# Mutations in a minibinder against cytochrome b5

The starting design is a helical minibinder of 91 residues that lays its fourth helix across cytochrome b5, with support from its first and third helices. All structures and binding changes described here are computational predictions, not experimental observations.

Target sequence: MASENSTVDTAYTKFYTREEVAKHNNNTDLWFIIHNKVYNVTEFTTKYHPGGEEVLLEQGGQDCTEVFEDIGHSSDARELMEKFKIGE

Starting design: SKERKIEVLESMFEIVDELVNGEVTLEKLQRIKDLAAELGASQIWQNLKHKVDRIMEWVKEGDEAYDEEIKKQLRRIRFFLLIELFAAREN

Predicted complex (target, then binder):
Amino acid sequence: MASENSTVDTAYTKFYTREEVAKHNNNTDLWFIIHNKVYNVTEFTTKYHPGGEEVLLEQGGQDCTEVFEDIGHSSDARELMEKFKIGE
Amino acid sequence: SKERKIEVLESMFEIVDELVNGEVTLEKLQRIKDLAAELGASQIWQNLKHKVDRIMEWVKEGDEAYDEEIKKQLRRIRFFLLIELFAAREN
Repeated sequence: MASENSTVDTAYTKFYTREEVAKHNNNTDLWFIIHNKVYNVTEFTTKYHPGGEEVLLEQGGQDCTEVFEDIGHSSDARELMEKFKIGE
Repeated sequence: SKERKIEVLESMFEIVDELVNGEVTLEKLQRIKDLAAELGASQIWQNLKHKVDRIMEWVKEGDEAYDEEIKKQLRRIRFFLLIELFAAREN
């Protein structure tokens, strides 16, 4: 892209391919896709109840929209996830 | 209270994890429903109780054809509980 001035474009929204996201699937580098948005949830692996790391890793690097919305989630949970959004 | 909510969510997670990794029993499924009732009547807890009820129906039928679907649904409940537990701790 020839433009150096990015203050007026969507440069603040980083775009990732599903193949790139899929690489982020381990304890030190863990991403989710929910509703075509990318979330870096690596911090969850360190704040976790025993056994939950494996739960997170099962969804690592994947689109987990269906799983995330199957039951639904509290507004507190949805606000929490927004803190970890890194792109689309 | 926040502390009680966290205790209830932790208990539910541990029970569901046991169900995922071992024998699925009606006793443990009922315990999950009882704990969910302490968390309130909001739509997500009603949705959870409904899903557990469907799993209980499959268990009572005893048809092995449901075994994979039962575990799949339990893993989804486990993921749901984990995210809600994180939210409760961070709130």

On binder helix 4, F79 and L82 cover a hydrophobic patch around target V55, while F80 and E84 meet the target loop from I71 to S74. Helix 3 reaches the same loop through binder I44, N47, L48 and K51, and helix 1 rests E10 and F13 against target H49. Binder K51, R76 and R78 form salt bridges with acidic target side chains. Every mutation below is in the binder, and the starting design is the first running best.

1. The mutant carrying I44V and Q73M is predicted to bind worse than the starting design. Binder I44 lies against target G72, H73 and S74, whereas the shorter valine reaches only S74. Binder Q73, on helix 4, only grazes target D70, and methionine finds no lasting partner. Thinner coverage of the loop is a plausible cause, although the two mutations are not separated.

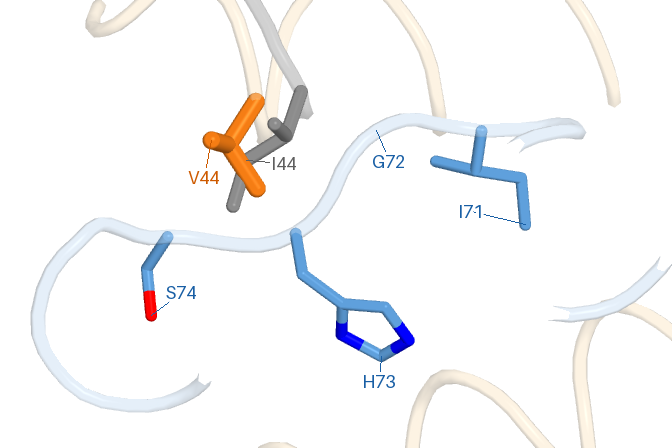
I44V beside target I71, G72, H73 and S74, with the old side chain gray, the new one orange and target residues blue. In every panel, a dashed line is a polar contact in that particular model; a bond that most other predictions lack is treated as absent in the text.

2. I44F with R89I is predicted to diminish binding. Phenylalanine keeps the loop contacts of isoleucine and adds target I71. Near the end of helix 4, binder R89 skims target K47, Y48 and H49, while isoleucine skims only H49; binder E10 also leaves that histidine. Broader contact at position 44 does not improve this pair, and the contacts do not show which mutation is responsible.

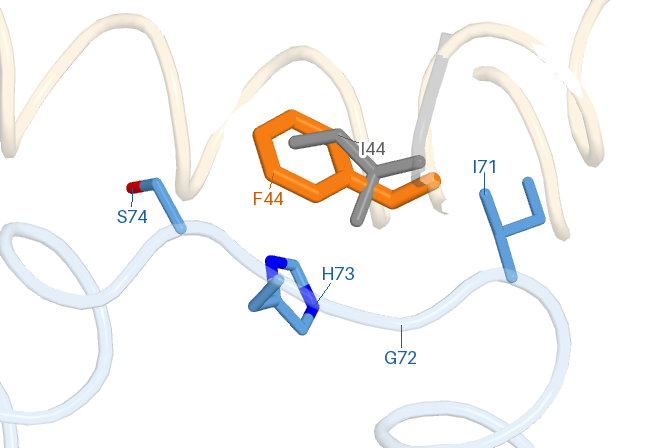
I44F with target I71, G72, H73 and S74.

3. For F80Y, the predicted effect is strongly negative. The helix 4 phenylalanine sits against target I71, G72 and H73, and tyrosine loses G72. Binder E84 also stops packing against target S74, and binder E90 loses its salt bridge to target K47. Since tyrosine adds only a hydroxyl, the site probably has little room for extra length or a polar group at the ring's tip.

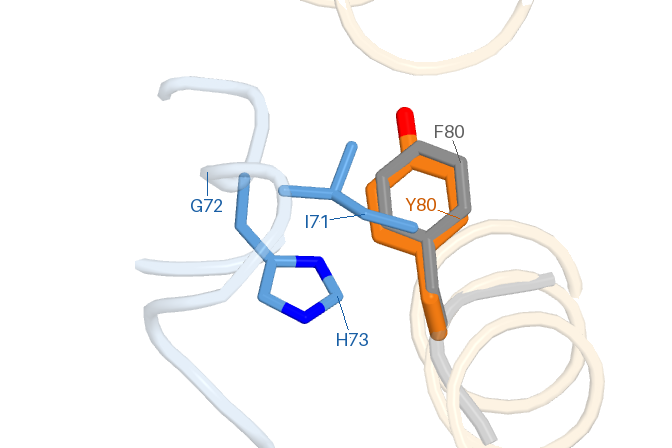
F80Y beside target I71, G72 and H73.

4. Together, L82A and E84D are predicted to diminish binding sharply. Binder L82 fits against target G52, V55 and L56, but alanine scarcely reaches V55. Aspartate at 84 retains the hydrogen bonds to target H73 and S74 while giving up the packing that the longer glutamate provides. Both mutations shorten side chains on the contact face of helix 4, and either could account for the loss.

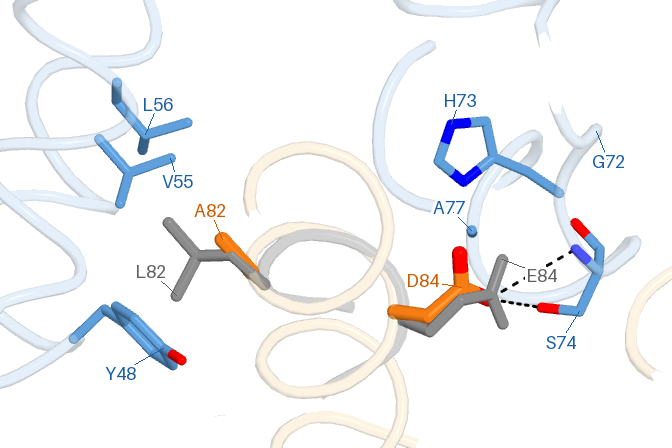
E84D and L82A among target Y48, V55, L56, G72, H73, S74 and A77.

5. E14D with E90D is predicted to boost binding. On helix 1, binder E14 hardly meets target H49, whereas aspartate forms a hydrogen bond to it. At the end of helix 4, D90 stays against target L80 but drops the salt bridge to target K47, and binder R75 gains one to target E58. The new polar contacts may outweigh those lost, though neither mutation can be credited alone. Both are carried forward in the running best.

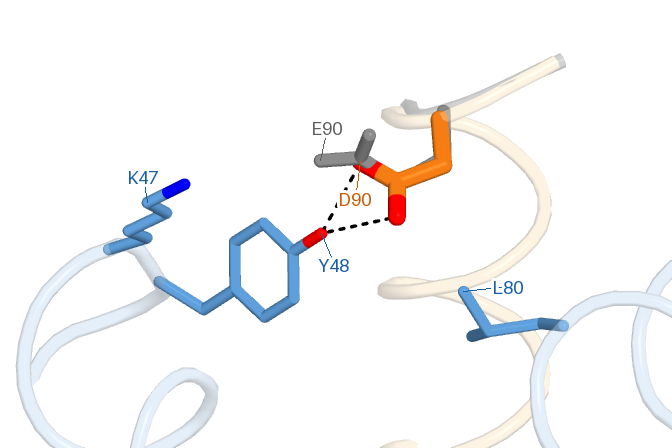
E90D near target K47, Y48 and L80.

6. The I44Q mutant is predicted to bind worse than the running best. Glutamine hydrogen-bonds to the backbone of target G72 and still touches S74, but no longer packs against G72 or H73. Binder F80 and E84 also lose some packing on this loop. A hydrogen bond appears to be a poor exchange for nonpolar contact here, perhaps because the amide must shed water to make it.

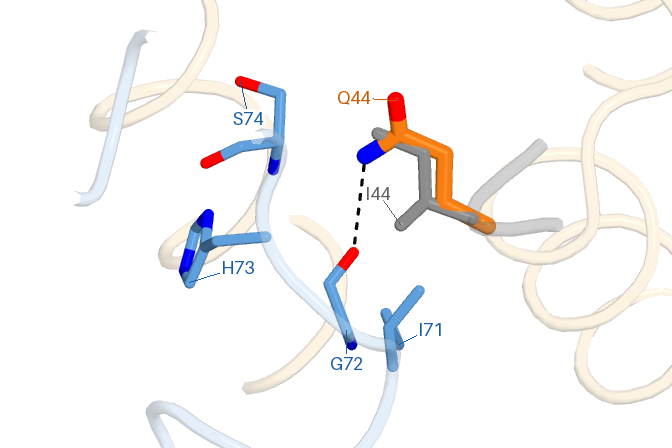
I44Q alongside target I71, G72, H73 and S74.

7. Combining Q73N and R78F has a negative predicted effect. Asparagine at 73 gives up only a marginal contact with target D70. Binder R78, also on helix 4, both leans on target V55 and pairs with target E58; phenylalanine touches target G52 and V55 but cannot form the salt bridge. Binder F13 and F79 lose contact with target V55, so the ring may displace existing packing as well as remove a useful charge.

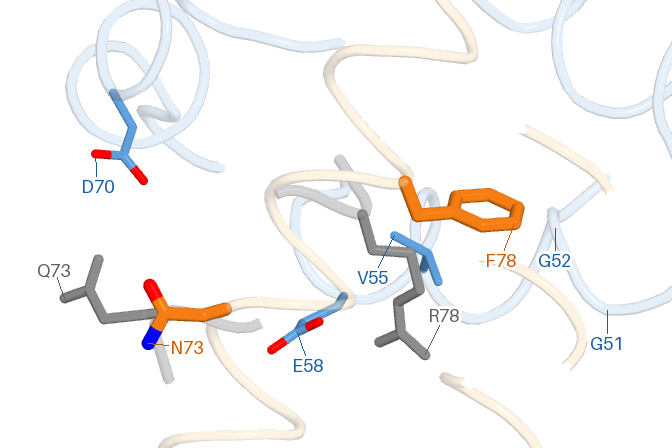
R78F and Q73N with target G51, G52, V55, E58 and D70.

8. With F79A and R89I, the design is predicted to bind much worse. Binder F79 nestles among target F32, V55, Q59, V67 and F68, and alanine leaves only a faint contact with V55. Isoleucine at 89 loses the contacts that arginine makes with target Y48 and H49 in the running best. Emptying the largely hydrophobic site around binder F79 is the likelier cause, although that mutation is not tested alone.

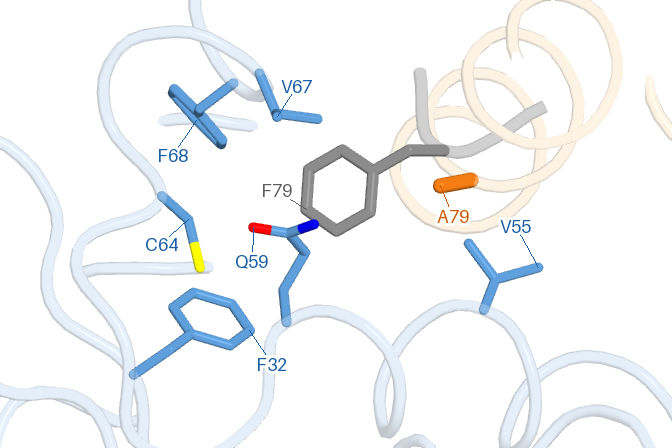
F79A among target F32, V55, Q59, C64, V67 and F68.

9. I44M with R75N is predicted to leave binding about the same, and neither is kept. Methionine covers target G72, H73 and S74 as isoleucine does, while asparagine on helix 4 replaces the salt bridge to target E58 with a hydrogen bond. Each position keeps its partners, which may explain the tolerance, though opposing effects could also cancel.

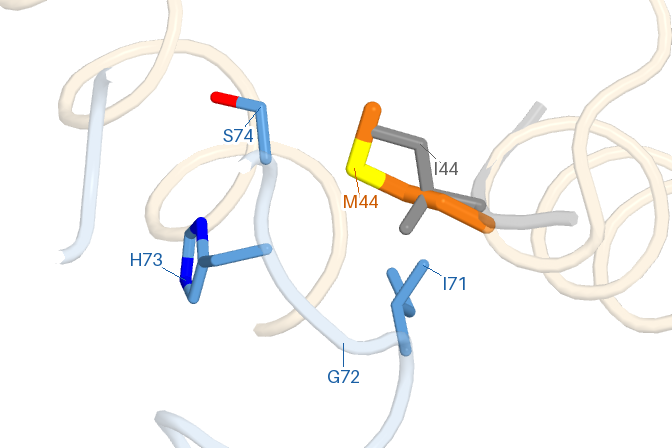
I44M next to target I71, G72, H73 and S74.

10. The predicted effect of F86A is roughly neutral, and the running best stands. On helix 4, alanine still touches target F44 and Y48 but no longer reaches L56. Meanwhile binder L82 gains contact with target F44, and binder I83 with target M81. These neighbors may compensate for the missing ring, suggesting that a large aromatic residue at an interface can be dispensable.

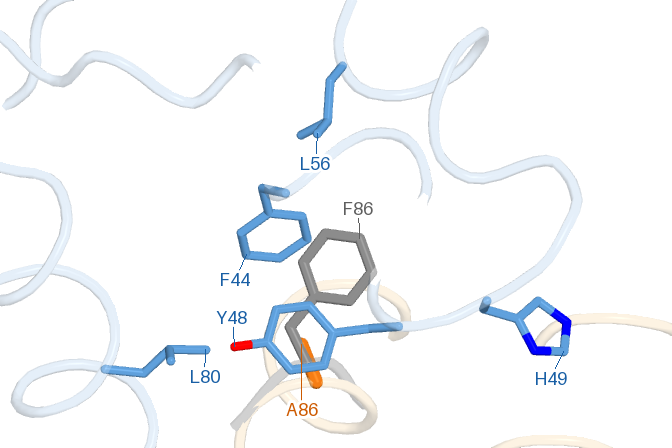
F86A with target F44, Y48, H49, L56 and L80.

11. The L85Y mutant is predicted to bind about as well as the running best and is not retained. Leucine and tyrosine at this helix 4 position both rest on target H49. The larger ring and its hydroxyl find no additional partner, consistent with a site that has room to spare.

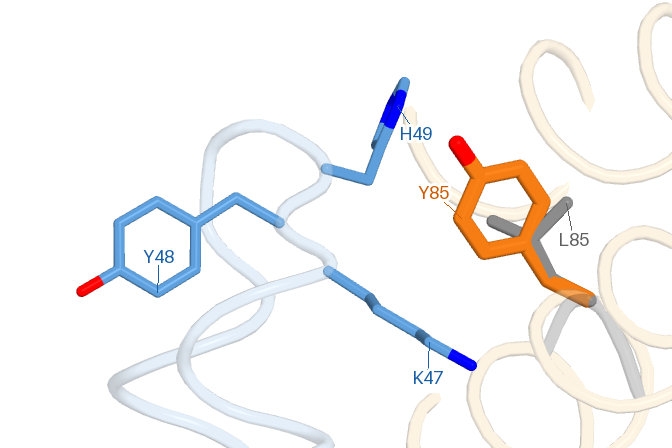
L85Y near target K47, Y48 and H49.

12. R89A makes little difference to predicted binding and is not carried forward. Arginine lies against target Y48 and H49, whereas alanine has no persistent contact. The arginine's contacts therefore seem to bring little net benefit, possibly because holding a long, flexible, charged side chain in place has its own cost.

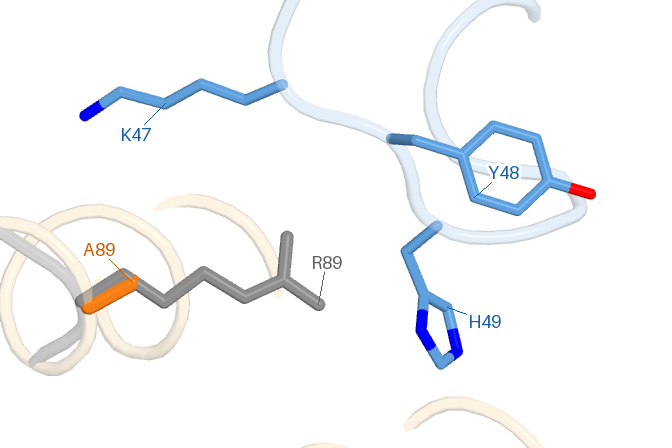
R89A beside target K47, Y48 and H49.

13. F80L and L85T together are predicted to diminish binding greatly. Leucine at 80 keeps target I71 and H73 but loses G72, as tyrosine does in mutant 3. The small, polar threonine at 85 loses target H49. Either may contribute, but the parallel with F80Y suggests that the target loop prefers the particular shape of phenylalanine.

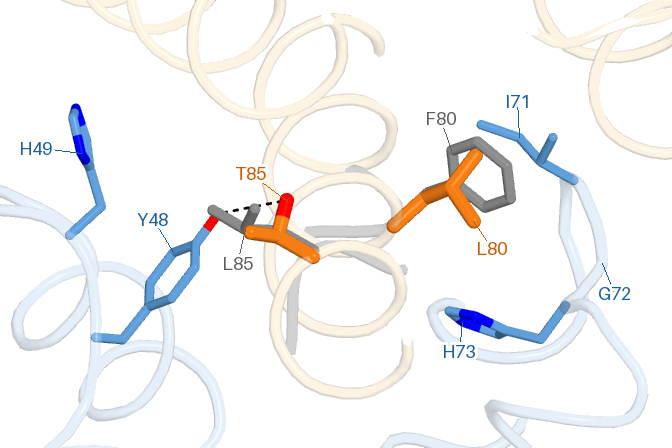
F80L and L85T with target Y48, H49, I71, G72 and H73.

14. For F13I with E84R, the predicted effect is large and negative. Binder F13 spans target H49, G51 and V55, while isoleucine merely brushes H49. Arginine at 84 keeps a hydrogen bond to target S74 and gains a salt bridge to target D76, but loses target H73 and the S74 backbone. Binder N91 also loses its hydrogen bond to target D76. The new ion pair apparently cannot offset the combined losses on helices 1 and 4.

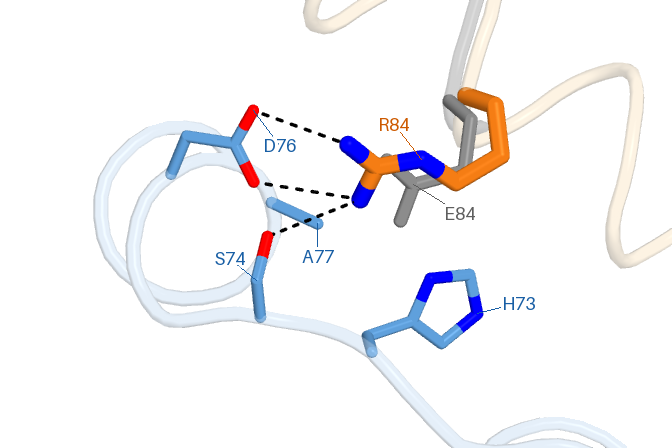
E84R among target H73, S74, D76 and A77.

15. The mutant with N21H and F86A is predicted to bind better. On helix 1, binder N21 has no stable partner, but the longer histidine hydrogen-bonds to target E54. Alanine at 86 again keeps target F44 and Y48. Because F86A alone is neutral in the same background, the gain probably comes from N21H or from the combination, and it occurs even though binder D17 now sits near the like charge of target E54. Both mutations join the running best.

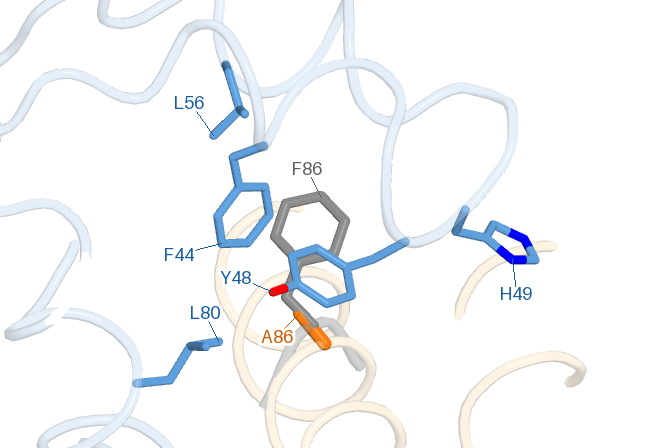
F86A beside target F44, Y48, H49, L56 and L80.

16. R89I on its own is predicted to boost binding and enters the running best. Isoleucine keeps the packing against target Y48 while giving up arginine's hydrogen bond to that backbone. Binder D90 gains packing with target Y48, binder F13 with target G51, and binder F79 with target L56. A compact hydrophobic side chain may seat better beside the tyrosine, which alanine fails to reach. In mutants 2 and 8, isoleucine makes no such contact, but both the background and the accompanying mutations differ.

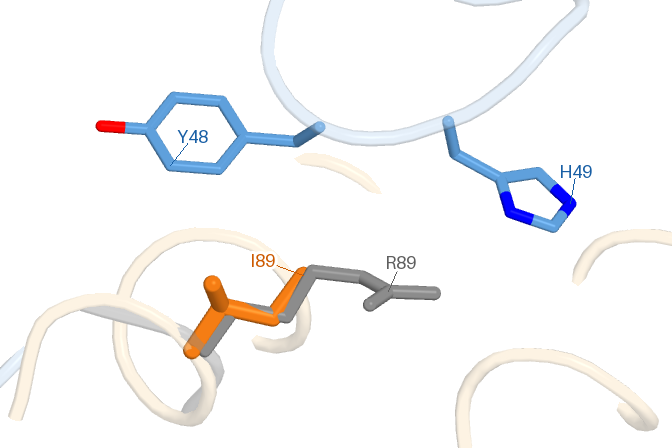
R89I next to target Y48 and H49.

17. With K51W and D90A, the design is predicted to bind far worse. On helix 3, binder K51 pairs with target D70 and lies against I71; tryptophan touches D70 without balancing its charge. Binder D90 now hydrogen-bonds to target Y48, pairs with K83 and packs against Y48 and L80, little of which survives with alanine. Each mutation removes a salt bridge, so lost charge complementarity is a reasonable explanation, with the share of each unknown.

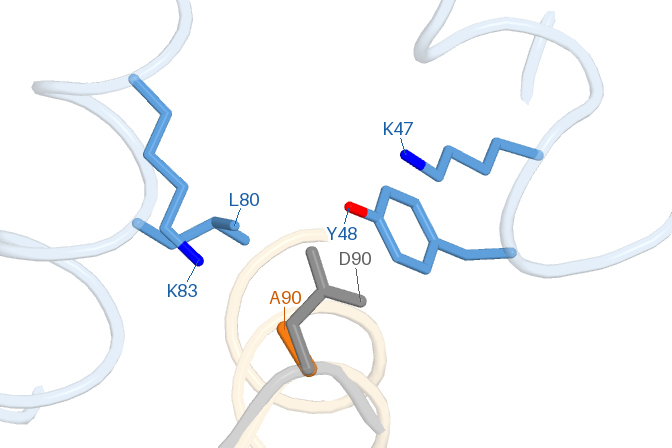
D90A among target K47, Y48, L80 and K83.

18. I44V with L82A has a strongly negative predicted effect. Valine retains only target H73 from the loop contacts of isoleucine. Binder L82 now packs among target F44, G52, V55 and L56, and alanine only grazes F44 and V55. Both mutations also appear in earlier unfavorable pairs, which supports a need for longer nonpolar side chains without isolating either position.

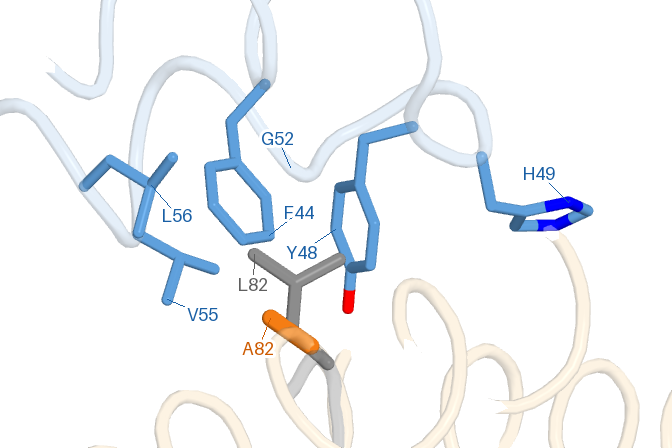
L82A with target F44, Y48, H49, G52, V55 and L56.

19. A87G is predicted to leave binding essentially unchanged and is not kept. The alanine methyl on helix 4 touches target D76 and A77, whereas glycine makes only glancing contact with these and L80. Binder A86 gains contact with target L80, which may offset a small loss.

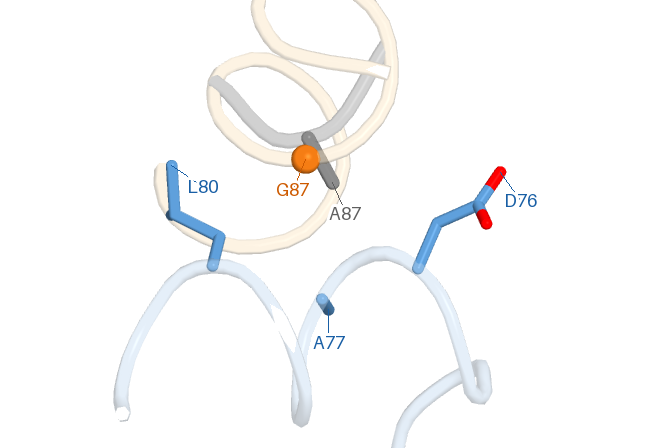
A87G near target D76, A77 and L80.

The best design overall is mutant 16, which carries E14D, N21H, F86A, R89I and E90D. It is predicted to bind far better than the starting design, and its interface is modelled with confidence.

Final design: SKERKIEVLESMFDIVDELVHGEVTLEKLQRIKDLAAELGASQIWQNLKHKVDRIMEWVKEGDEAYDEEIKKQLRRIRFFLLIELAAAIDN

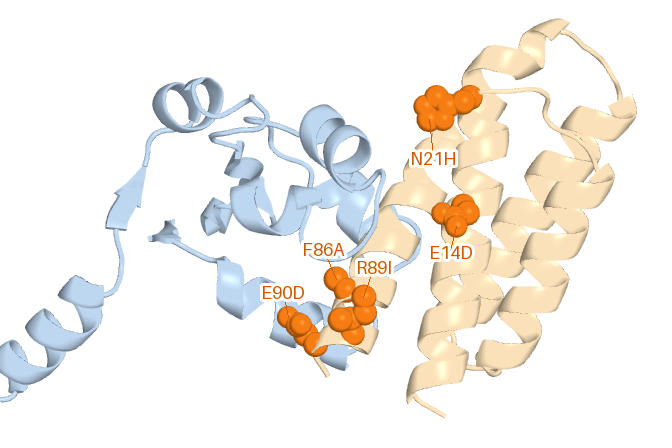
The whole final complex, with the target pale blue, the binder pale orange and side chains that differ from the start as orange spheres.

The predictions favor a hydrophobic center on binder helix 4: an aromatic F79 in the site lined by target F32, V55, V67 and F68, a leucine at 82 beside target F44 and L56, and phenylalanine at 80 against target I71 to H73. That loop also appears to prefer glutamate at binder 84, bonding to target H73 and S74, and isoleucine or methionine at binder 44. Single mutations support the importance of positions 44 and 80; the others rest on paired mutations.

Around this center, the favored design sets binder K51, R76 and R78 against acidic target residues. Binder D14 and H21 supply hydrogen bonds to target H49 and E54, respectively, binder I89 packs against target Y48, and binder D90 meets target Y48 and K83. Binder positions 75, 86 and 87 tolerate the smaller residues tried, and 85 accepts tyrosine. The predictions argue against trimming binder 79 or 82 to alanine, placing tyrosine or leucine at 80, putting glutamine or valine at 44, shortening or reversing the charge at 84, and trading the salt bridges at 51 and 78 for aromatic bulk.